# Recognition of a Moraxella diphosphokinase by an antibody Fv

A protein surface that mixes hydrocarbon, charged groups and exposed backbone poses a problem of compensation. A binder must cover the nonpolar parts while offering new partners to the polar groups from which it strips water. The site in this case was such a surface, formed by helices, strands and a loop of 2-amino-4-hydroxy-6-hydroxymethyldihydropteridine diphosphokinase, a folate biosynthesis enzyme from Moraxella.

Target sequence: MIHQYIIALGSNHDSQMSFKIALDELKSWGDVDLSSVIIGKDFTGKTELIYHNAVMMIKLYKPMNYDKFNGVLKNIETQCGREQNNLKKDSLKKVAILKVPMDLDILAYYENDEWCIIKKRLPFKNHEKTGLIEIAPFLLMKPYS

Starting antibody Fv: VH: QVQLQESGPGLVKPSETLSLTCTVSGFSVSSHRWHWVRQAPGKGLEWLGVIYPDGSTDYNTPFTSRLTISVDTSKNQFSLKLSSVTAADTAVYYCARLYSSYLDHWGQGTLVTVSS VL: EIVLTQSPDFQSVTPKEKVTITCRASQSVLETLHWYQQKPDQSPKLLIKHASTLLSGIPSRFSGSGSGTDFTLTINSLEAEDAATYYCQQNLNGRTTFGQGTKLEIK

A model of the two together, with the target as the first chain:
């Protein structure tokens, strides 16, 4: 039974509305604590768009397995206006593909008295490390393989 | 039970260095972020700076040349030094824990008076 | 630097009245805006985190709302013990600022 998740939030488009939608929805599912929001350029250097990044701890009112919770996160991304791939309908969609209204990614979950990191998210990105120092620094000291 | 307690001289002469220590119980000082915040008499709260678990610091802009925040893990303490003080530095000084983006635990505060 | 401007600076209020305090940020702080109560000769006490989430043990007459730049703390039926100074606070990019404070006194 999983009651706690740590998630990464990222937005480079309409970030004020996107964070409002995400936080309001997630507050309905649990007690949330958001790290300081970090404003910076795209980590990959692929765009000049400005990202807002944060890390969140959520303590769910009712337990939810990974697939169900990930489904909740994907629904919130859709509410924030995350555009599906519609390139066949719009020849100028390349700019829209670079826009990310909201990305919500599970970094870790708490199960069996232990925090479990999602291995494919490792190594943590610099902005994720900054947020984790603020709400879950123990994840930065945890060994992984 | 978490407790924060400020200690240090209550009187400091102008041009000297103000030095305070915050003693932490209930948490390891090296596992959290720690703030210094002050409040001049009759005035509002003013953030001075933060120290991170890795020993790095970030200071409020007016204080970058005068402020040093440090940690002593062997005593479970963190400290503030503010150099070249004037009467404008007279205030109640608080230590606090920064968790998430808010201050959830505060010391009781200590008044420091800068006077000849 | 993000400036937080509270309104009013001071208000004298009658018990059981509704009190509204506002905090305006010079740029968006999203929902990372927190409210504190400070009684005379005491340390500040966190009341509300993340704009609207009431801390455990805080009376339900307190509430918060807002996002972006405009935030509100509301006391629905003021009690004498609510006479205090109230501060908003933000920490965008790891740099904390406080509003200038709003002092409430009982008539």
């Amino acid at each position: 039974m999983i009651h706690q998740y740590i998630i990464a939030l990222g937005s480079n488009h309409d970030s004020q509305m996107s964070f409002k939608i995400a936080l309001d929805e997630l507050k309905s599912w649990g007690d949330v604590d958001l790290s300081s929001v970090i404003i910076g350029k795209d980590f990959t250097g692929k765009t000049e768009l400005i990202y807002h990044n944060a890390v969140m701890m959520i303590k769910l009112y009712k337990p939810m397995n990974y697939d169900k919770f990930n489904g909740v996160l994907k629904n919130i991304e859709t509410q924030c206006g995350r555009e599906q791939n519609n390139l066949k309908k719009d020849s100028l969609k390349k700019v829209a593909i670079l826009k990310v209204p909201m990305d919500l990614d599970i970094l870790a979950y708490y199960e069996n008295d232990e925090w479990c990191i999602i291995k494919k998210r490792l190594p943590f990105k610099n902005h994720e490390k900054t947020g984790l120092i603020e709400i879950a620094p123990f994840l930065l000291m945890k060994p992984y393989s | 039970q978490v407790q924060l307690q400020e200690s240090g001289p209550g009187l400091v002469k102008p041009s000297e260095t103000l030095s305070l220590t915050c003693t932490v119980s209930g948490f390891s000082v090296s596992s959290h972020r720690w703030h210094w915040v002050r409040q001049a008499p009759g005035k509002g709260l003013e953030w001075l700076g933060v120290i991170y678990p890795d020993g790095s610091t970030d200071y409020n802009t007016p204080f970058t040349s005068r402020l040093t925040i440090s940690v002593d893990t062997s005593k479970n303490q963190f400290s503030l030094k503010l150099s070249s003080v004037t009467a404008a530095d007279t205030a109640v000084y608080y230590c606090a824990r920064l968790y998430s983006s808010y201050l959830d635990h505060w010391g009781q505060g200590t008044l420091v008076t800068v006077s000849s | 630097e993000i400036v937080l401007t509270q309104s009013p600076d001071f208000q004298s209020v009658t018990p059981k009245e509704k009190v509204t305090i506002t905090c305006r940020a010079s740029q968006s702080v999203l929902e990372t805006l927190h409210w504190y109560q400070q009684k005379p000769d005491q340390s500040p006490k966190l009341l509300i985190k993340h704009a609207s989430t009431l801390l455990s043990g805080i009376p339900s007459r307190f509430s918060g709302s807002g996002s972006g730049t405009d935030f509100t703390l509301t006391i629905n039926s003021l009690e004498a013990e609510d006479a205090a100074t109230y501060y908003c606070q933000q920490n965008l990019n790891g740099r904390t600022t406080f509003g200038q404070g709003t002092k409430l006194e009982i008539k």

All structures and binding effects described here were predicted by computation, and none was measured. Residues are numbered sequentially along each chain, without an antibody numbering scheme. A script chose the replacements, and each mutant was made from and compared with the working design, meaning the best one up to that point.

## Light-chain p.Leu30His

The replacement p.Leu30His, in light-chain CDR-L1, produced a large predicted loss. The leucine had rested against target Gln16, Phe19 and Val37, a largely nonpolar patch where a helix met a loop. The mutant could not be placed reliably on the target, so its contacts were unknown. A plausible inference was that the polar imidazole gave up water without adequate return.

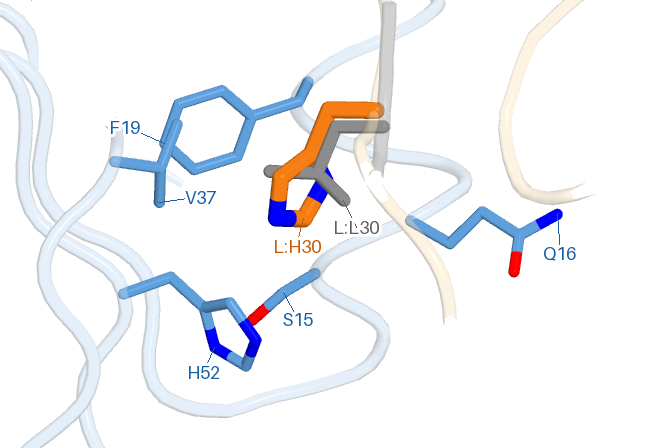
Light-chain p.Leu30His is overlaid on the earlier pose near target Gln16, Phe19 and Val37, with the old side chain gray, the new one orange and target residues blue. These views use one predicted model apiece and draw its polar contacts as dashes; some don't hold up in repeat predictions, and the text doesn't count them.

## Heavy-chain p.Ser101Phe

In heavy-chain CDR-H3, p.Ser101Phe was computed to be strongly unfavorable. The serine had only grazed target Leu34, Ser35 and Ser36, and no dependable complex emerged with phenylalanine. Sparse contact does not guarantee spare room, and the ring was probably too large to lie beside this stretch of the target.

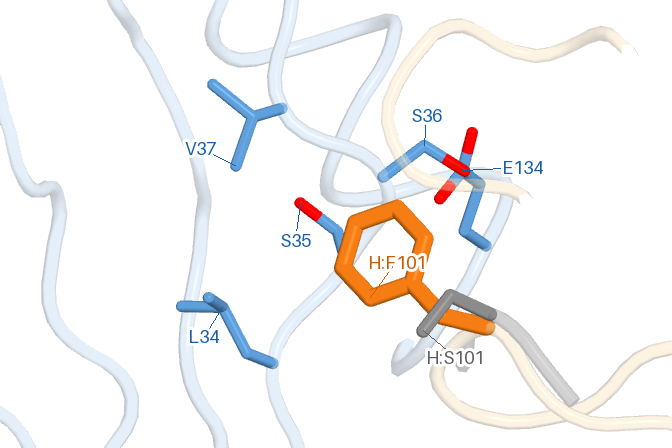
Heavy-chain p.Ser101Phe is superimposed on the earlier pose beside target Leu34, Ser35 and Ser36.

## Light-chain p.Asn93Asp

A large predicted loss followed p.Asn93Asp in light-chain CDR-L3. The asparagine had paired backbone to backbone with target Val37 and hydrogen bonded to the backbone of target Ile39. The mutant's binding geometry was uncertain. Aspartate has nearly the same shape, but its side chain is charged and cannot donate a hydrogen bond, which may have made it a poor neighbor for backbone carbonyls.

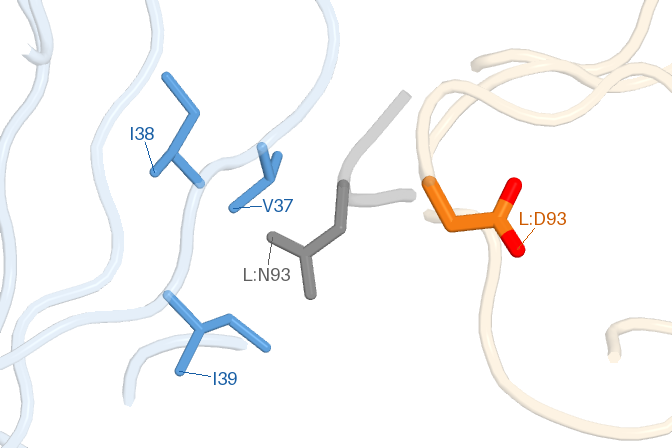
Light-chain p.Asn93Asp is shown with target Val37, Ile38 and Ile39.

## Heavy-chain p.Ser100Leu

Heavy-chain p.Ser100Leu was computed to be highly unfavorable. This CDR-H3 serine had linked separate parts of the target, lying against Asp33, hydrogen bonding to the backbone of Leu34 and pairing its own backbone with that of Glu134. Leucine yielded no trustworthy arrangement. Backbone bonds require a close approach, which its bulk may have prevented.

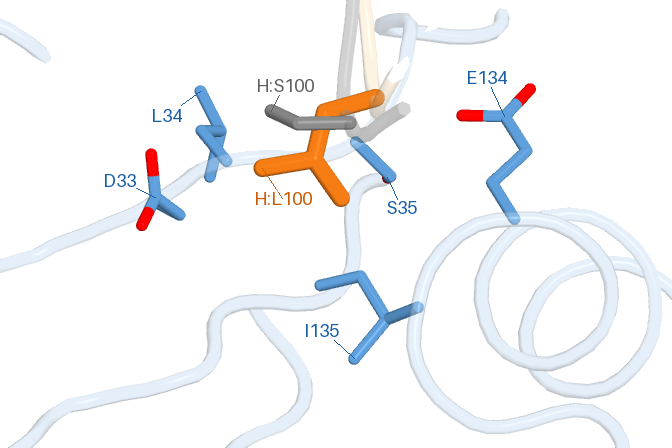
Heavy-chain p.Ser100Leu appears among target Asp33, Leu34 and Glu134.

## Heavy-chain p.Ser100Val

The smaller replacement at that heavy-chain position, p.Ser100Val, also gave a large predicted loss. The complex was too uncertain to show what became of the bonds to target Leu34 and Glu134. Since valine is only modestly larger than serine, the missing hydroxyl or the branch beside the backbone may have mattered as much as size.

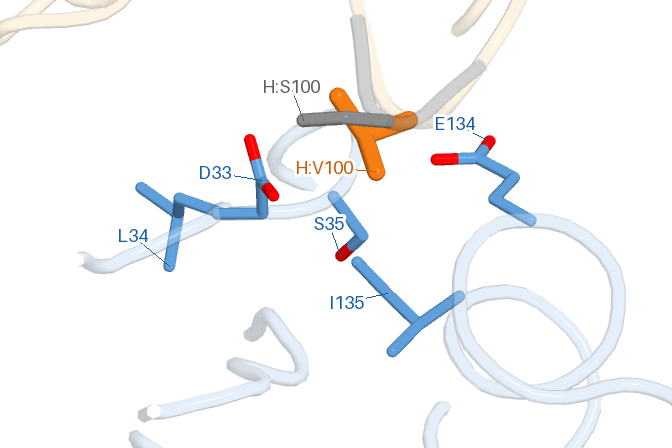
Heavy-chain p.Ser100Val is drawn with target Asp33, Leu34 and Glu134.

## Heavy-chain p.Ser100Glu

With heavy-chain p.Ser100Glu, the predicted loss was again large. No reliable contacts could be assigned, but glutamate in the serine's place would have brought a negative charge near target Asp33 and Glu134. Together with leucine and valine, it suggested that the position needed a small, neutral side chain able to hydrogen bond. Serine was retained.

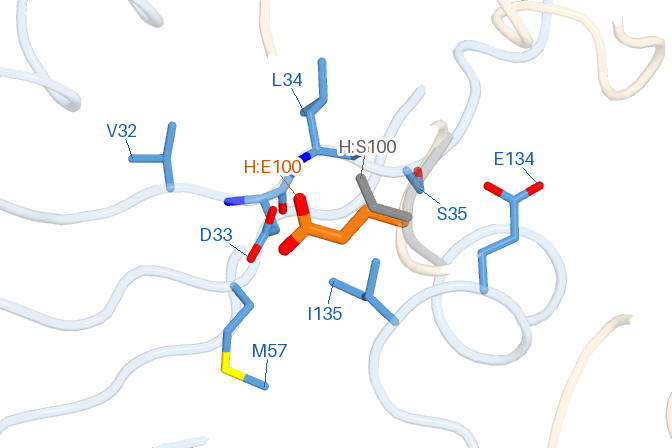
Heavy-chain p.Ser100Glu is set onto the earlier pose near target Asp33, Leu34, Glu134 and Ile135.

## Heavy-chain p.Tyr99Glu

The adjacent heavy-chain replacement p.Tyr99Glu was computed to be unfavorable. Tyrosine had covered target Asp33 and Ile135, whereas glutamate lost that packing and put its carboxylate close to that of Asp33. Other contacts also disappeared: heavy-chain Pro53 with target Ile133, the backbone bond of heavy-chain Ser100 with target Glu134, and light-chain Ser28 with target Gln16. Repulsion and lost packing appeared to have loosened the wider interface.

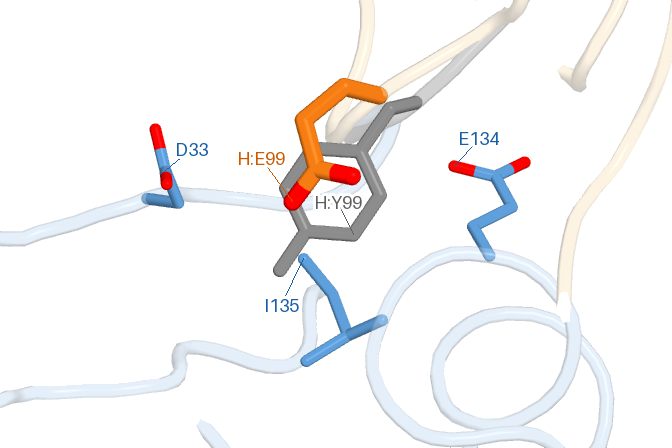
Heavy-chain p.Tyr99Glu is shown beside target Asp33, Glu134 and Ile135.

## Light-chain p.Asn93Gly

Light-chain p.Asn93Gly brought a predicted loss. Glycine preserved the backbone pairing with target Val37 but not the hydrogen bond to target Ile39, and heavy-chain Tyr52 parted from target Ile133. The asparagine amide therefore seemed useful, although glycine's flexibility could also have contributed. Deleting the side chain was computed to cost less than making it acidic.

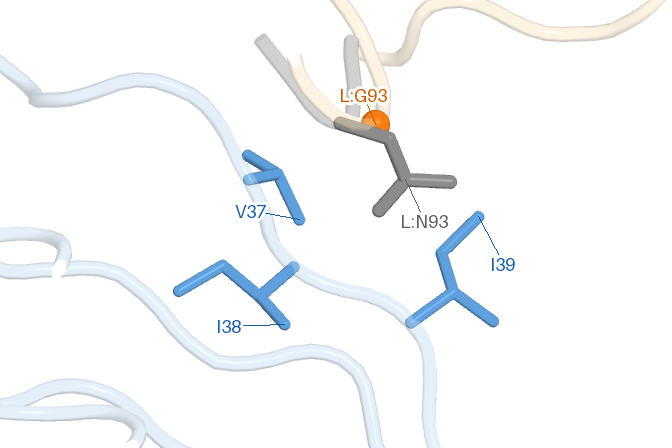
Light-chain p.Asn93Gly is drawn alongside target Val37, Ile38 and Ile39.

## Light-chain p.Leu30Gly

The light-chain mutant p.Leu30Gly was computed to be strongly unfavorable. Glycine had no side chain with which to cover target Gln16, Phe19 and Val37, and the antibody found no well-defined position. Because no polar side chain had been added, the result pointed to the value of the leucine's packing itself.

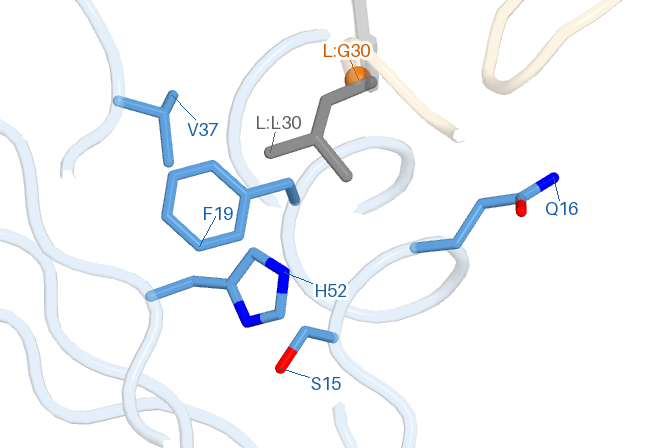
Light-chain p.Leu30Gly is overlaid on the earlier pose with target Gln16, Phe19 and Val37.

## Light-chain p.Glu31His

A predicted loss accompanied p.Glu31His in light-chain CDR-L1. The glutamate had occupied mixed surroundings on the target, touching Leu23 and forming a salt bridge with Lys27 while lying near the like charge of Asp24. The histidine mutant could not be positioned with confidence. It presumably gave up the salt bridge along with the repulsion and offered too little in exchange.

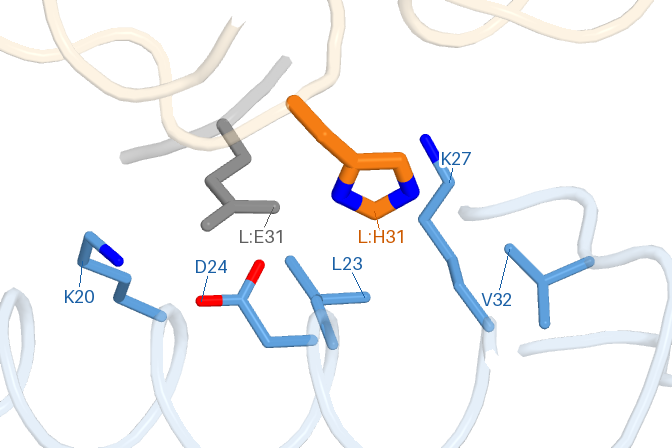
Light-chain p.Glu31His appears with target Lys20, Leu23, Asp24 and Lys27.

## Light-chain p.Leu30Asn

Light-chain p.Leu30Asn resulted in a large predicted loss. No credible complex was available for comparison with the leucine's contacts at target Gln16, Phe19 and Val37. Asparagine resembles leucine in outline but is polar, so shape alone seemed insufficient for this patch. The starting antibody remained the working design.

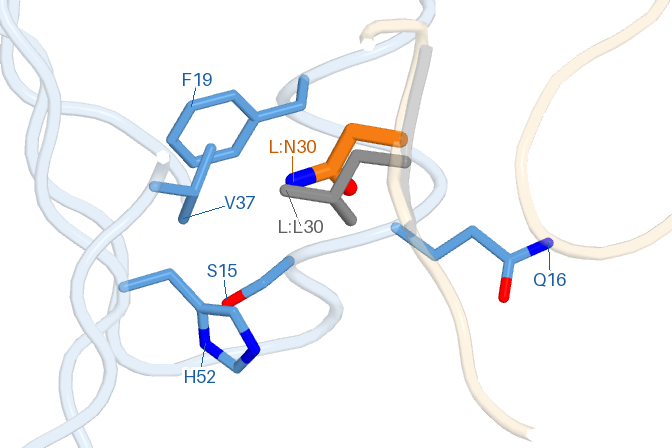
Light-chain p.Leu30Asn is placed on the earlier pose near target Gln16, Phe19 and Val37.

## Light-chain p.Glu31Val

Light-chain p.Glu31Val produced a large predicted gain and was carried into the working design. Valine lay against target Lys20, whose long methylene chain can serve as a nonpolar surface. The glutamate's contacts with target Leu23 and Lys27 were gone, as was the repulsion from target Asp24.

The antibody also shifted. Heavy-chain Arg33 gained a salt bridge with target Asp33 while losing its packing on target Ile133 and its bond to the backbone of target Glu134. Heavy-chain Tyr52 met target Glu134, and heavy-chain Pro53 moved from target Ile133 to Pro137. Histidine had also removed the negative charge, so relief of repulsion was an incomplete explanation. A compact nonpolar group probably suited this helix face, although its local effect could not be separated from the shift.

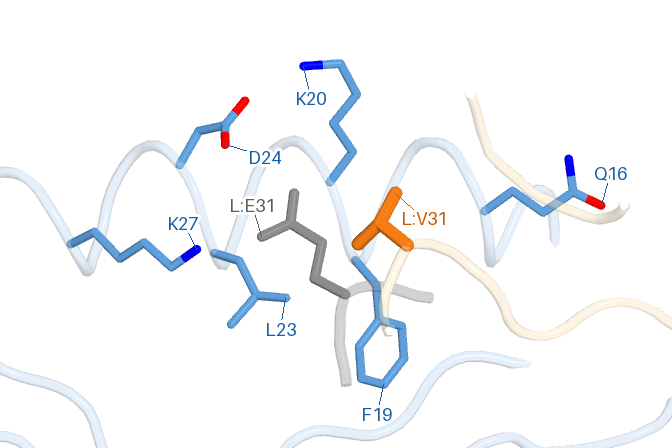
Light-chain p.Glu31Val is shown with target Lys20, Leu23, Asp24 and Lys27.

## Light-chain p.Thr53Gln

Made on the new working design, p.Thr53Gln in light-chain CDR-L2 was computed to be unfavorable. Threonine had hydrogen bonded to target Lys27. The longer glutamine instead leaned on target Lys27 and Val32 and bonded to the latter's backbone.

As the antibody moved, heavy-chain Arg33, Tyr99 and Ser100 gained contacts with target Ile133, Ile135 and Glu134, respectively, but the heavy-chain contacts acquired with light-chain p.Glu31Val were lost. The extra local interactions apparently did not repay that rearrangement.

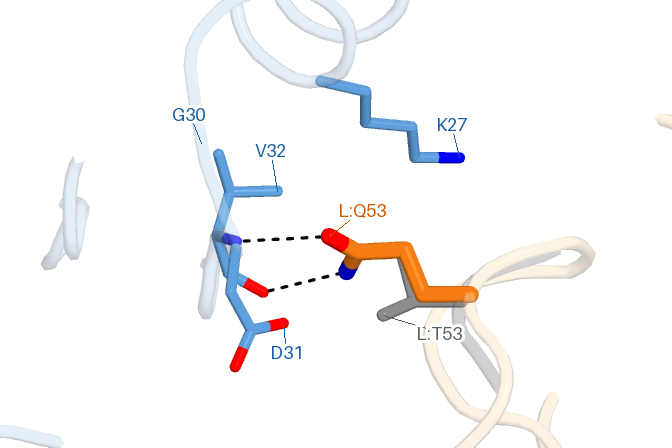
Light-chain p.Thr53Gln is shown near target Lys27 and Val32, with the previous binder superimposed on the new pose.

## Light-chain p.His50Tyr

For p.His50Tyr, also in light-chain CDR-L2, the result was a large predicted loss. Histidine had both touched and hydrogen bonded to target Lys27. Tyrosine lay instead against target Leu23, Asp33 and Leu34, with hydrogen bonds to Asp33 and the Leu34 backbone.

Further contacts formed, including a bond from heavy-chain Tyr102 to target Asp33. However, heavy-chain Arg33 lost its salt bridge to that aspartate, and heavy-chain Tyr52 and Pro53 left target Glu134 and Pro137. These exchanges did not explain the size of the loss, and a well-connected side chain was evidently no assurance of a better design.

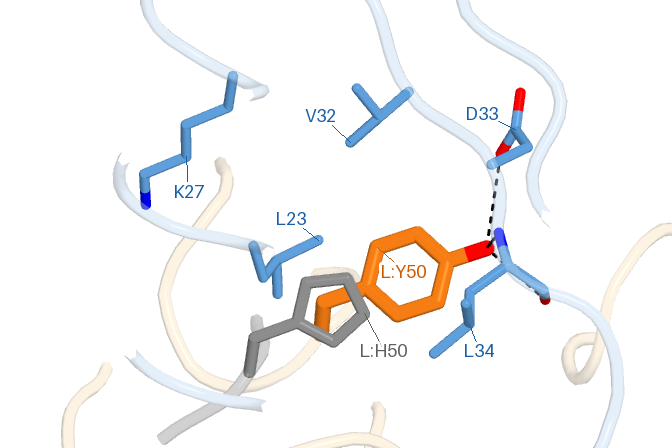
Light-chain p.His50Tyr is drawn among target Leu23, Lys27, Asp33 and Leu34.

## Light-chain p.Leu30Ser

Light-chain p.Leu30Ser was computed to be highly unfavorable. In the working design, the leucine now reached target Ser15 and His52 as well as Gln16, Phe19 and Val37. Serine left the binding arrangement unresolved, most likely because it was too short and polar to cover that surface.

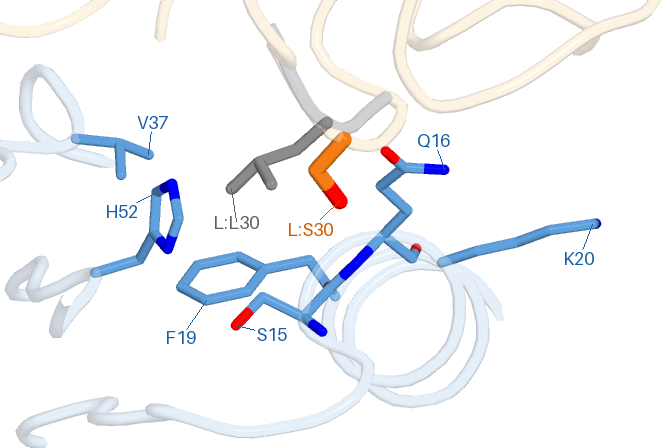
Light-chain p.Leu30Ser is overlaid on the earlier pose among target Ser15, Gln16, Phe19, Val37 and His52.

## Light-chain p.Leu30Phe

Light-chain p.Leu30Phe was computed to be favorable and joined p.Glu31Val in the working design. Phenylalanine contacted the same target residues as leucine: Ser15, Gln16, Phe19, Val37 and His52. Its broad nonpolar ring may have covered them more fully, an interpretation consistent with the losses for glycine, serine, asparagine and the aromatic but polar histidine.

An accompanying shift may also have contributed. Heavy-chain His32, Pro53 and Leu98 came against target Pro137, Ile133 and Glu134, respectively. The heavy-chain contacts acquired with light-chain p.Glu31Val disappeared here too, so their loss alone was unlikely to explain the results at light-chain positions 50 and 53.

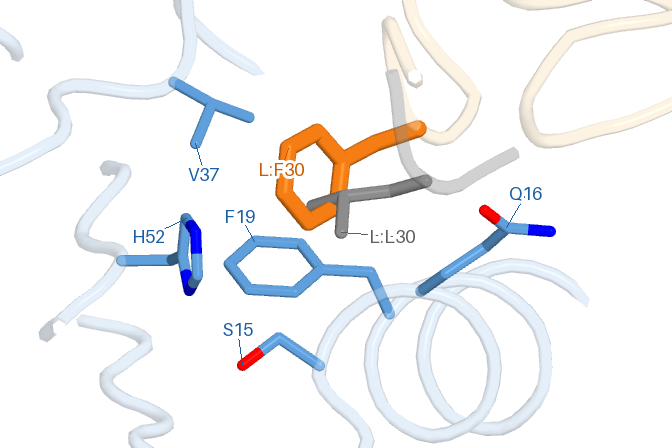
Light-chain p.Leu30Phe appears with target Ser15, Gln16, Phe19, Val37 and His52.

## Heavy-chain p.Ser31Ile

In heavy-chain CDR-H1, p.Ser31Ile was computed to be about neutral and was not retained. Serine had touched target Pro137, whereas isoleucine touched target Met141. One contact seemed to have been traded for another of similar worth.

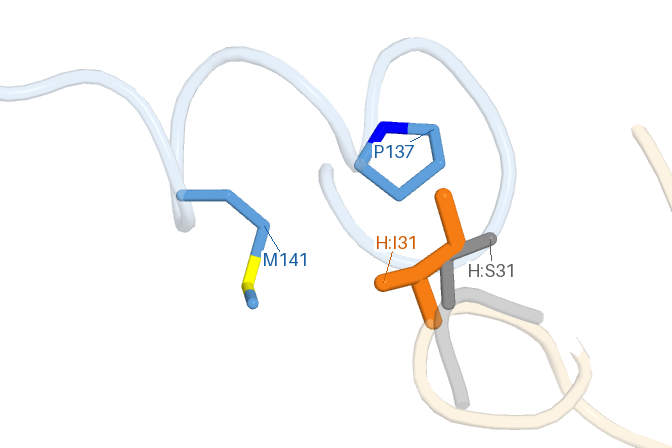
Heavy-chain p.Ser31Ile is shown beside target Pro137 and Met141.

## The resulting design

The best design overall carried light-chain p.Leu30Phe and p.Glu31Val with an unchanged heavy chain. It showed a large predicted gain over the starting antibody, and its interface was modelled with confidence.

Final sequence: VH: QVQLQESGPGLVKPSETLSLTCTVSGFSVSSHRWHWVRQAPGKGLEWLGVIYPDGSTDYNTPFTSRLTISVDTSKNQFSLKLSSVTAADTAVYYCARLYSSYLDHWGQGTLVTVSS VL: EIVLTQSPDFQSVTPKEKVTITCRASQSVFVTLHWYQQKPDQSPKLLIKHASTLLSGIPSRFSGSGSGTDFTLTINSLEAEDAATYYCQQNLNGRTTFGQGTKLEIK

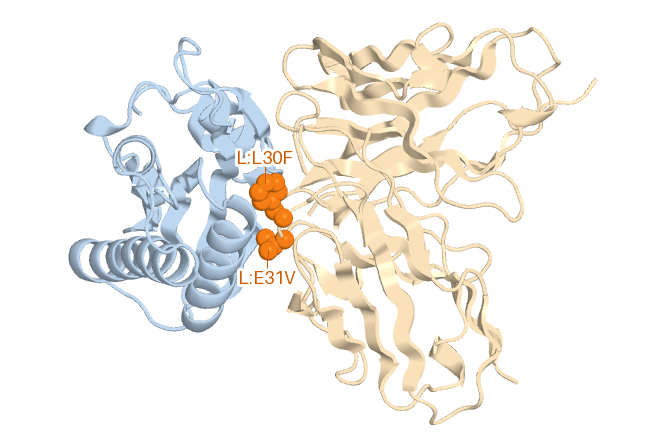
The whole final complex is shown with the target pale blue, the antibody pale orange and the side chains of light-chain p.Leu30Phe and p.Glu31Val as orange spheres.

## What the site asked of a binder

The predictions favored nonpolar side chains where CDR-L1 met the target helix. Light-chain position 30 called for a large hydrophobic group over target Phe19 and Val37, with phenylalanine preferred to leucine and small or polar residues strongly disfavored. At light-chain position 31, compact valine, which ended against target Lys20 and Leu23, was preferred to histidine and to glutamate, despite the latter's salt bridge.

Along target residues 33 to 39, the predictions favored closely fitted hydrogen bonding. Small hydroxyl side chains suited heavy-chain positions 100 and 101, both bonded to the backbone of target Leu34 in the final model. A neutral amide suited light-chain position 93 beside target Val37 and Ile39, and tyrosine suited heavy-chain position 99 over target Asp33 and Ile135. Heavy-chain Arg33 paired with target Glu134, and light-chain Lys49 with target Asp31 and Asp33, although neither basic residue was tested by replacement.

The changes to avoid, according to the predictions, were added bulk at heavy-chain positions 100 and 101, acidic groups at heavy-chain positions 99 and 100 or light-chain position 93, and the larger side chains tried in place of light-chain His50 and Thr53, even though these made new contacts.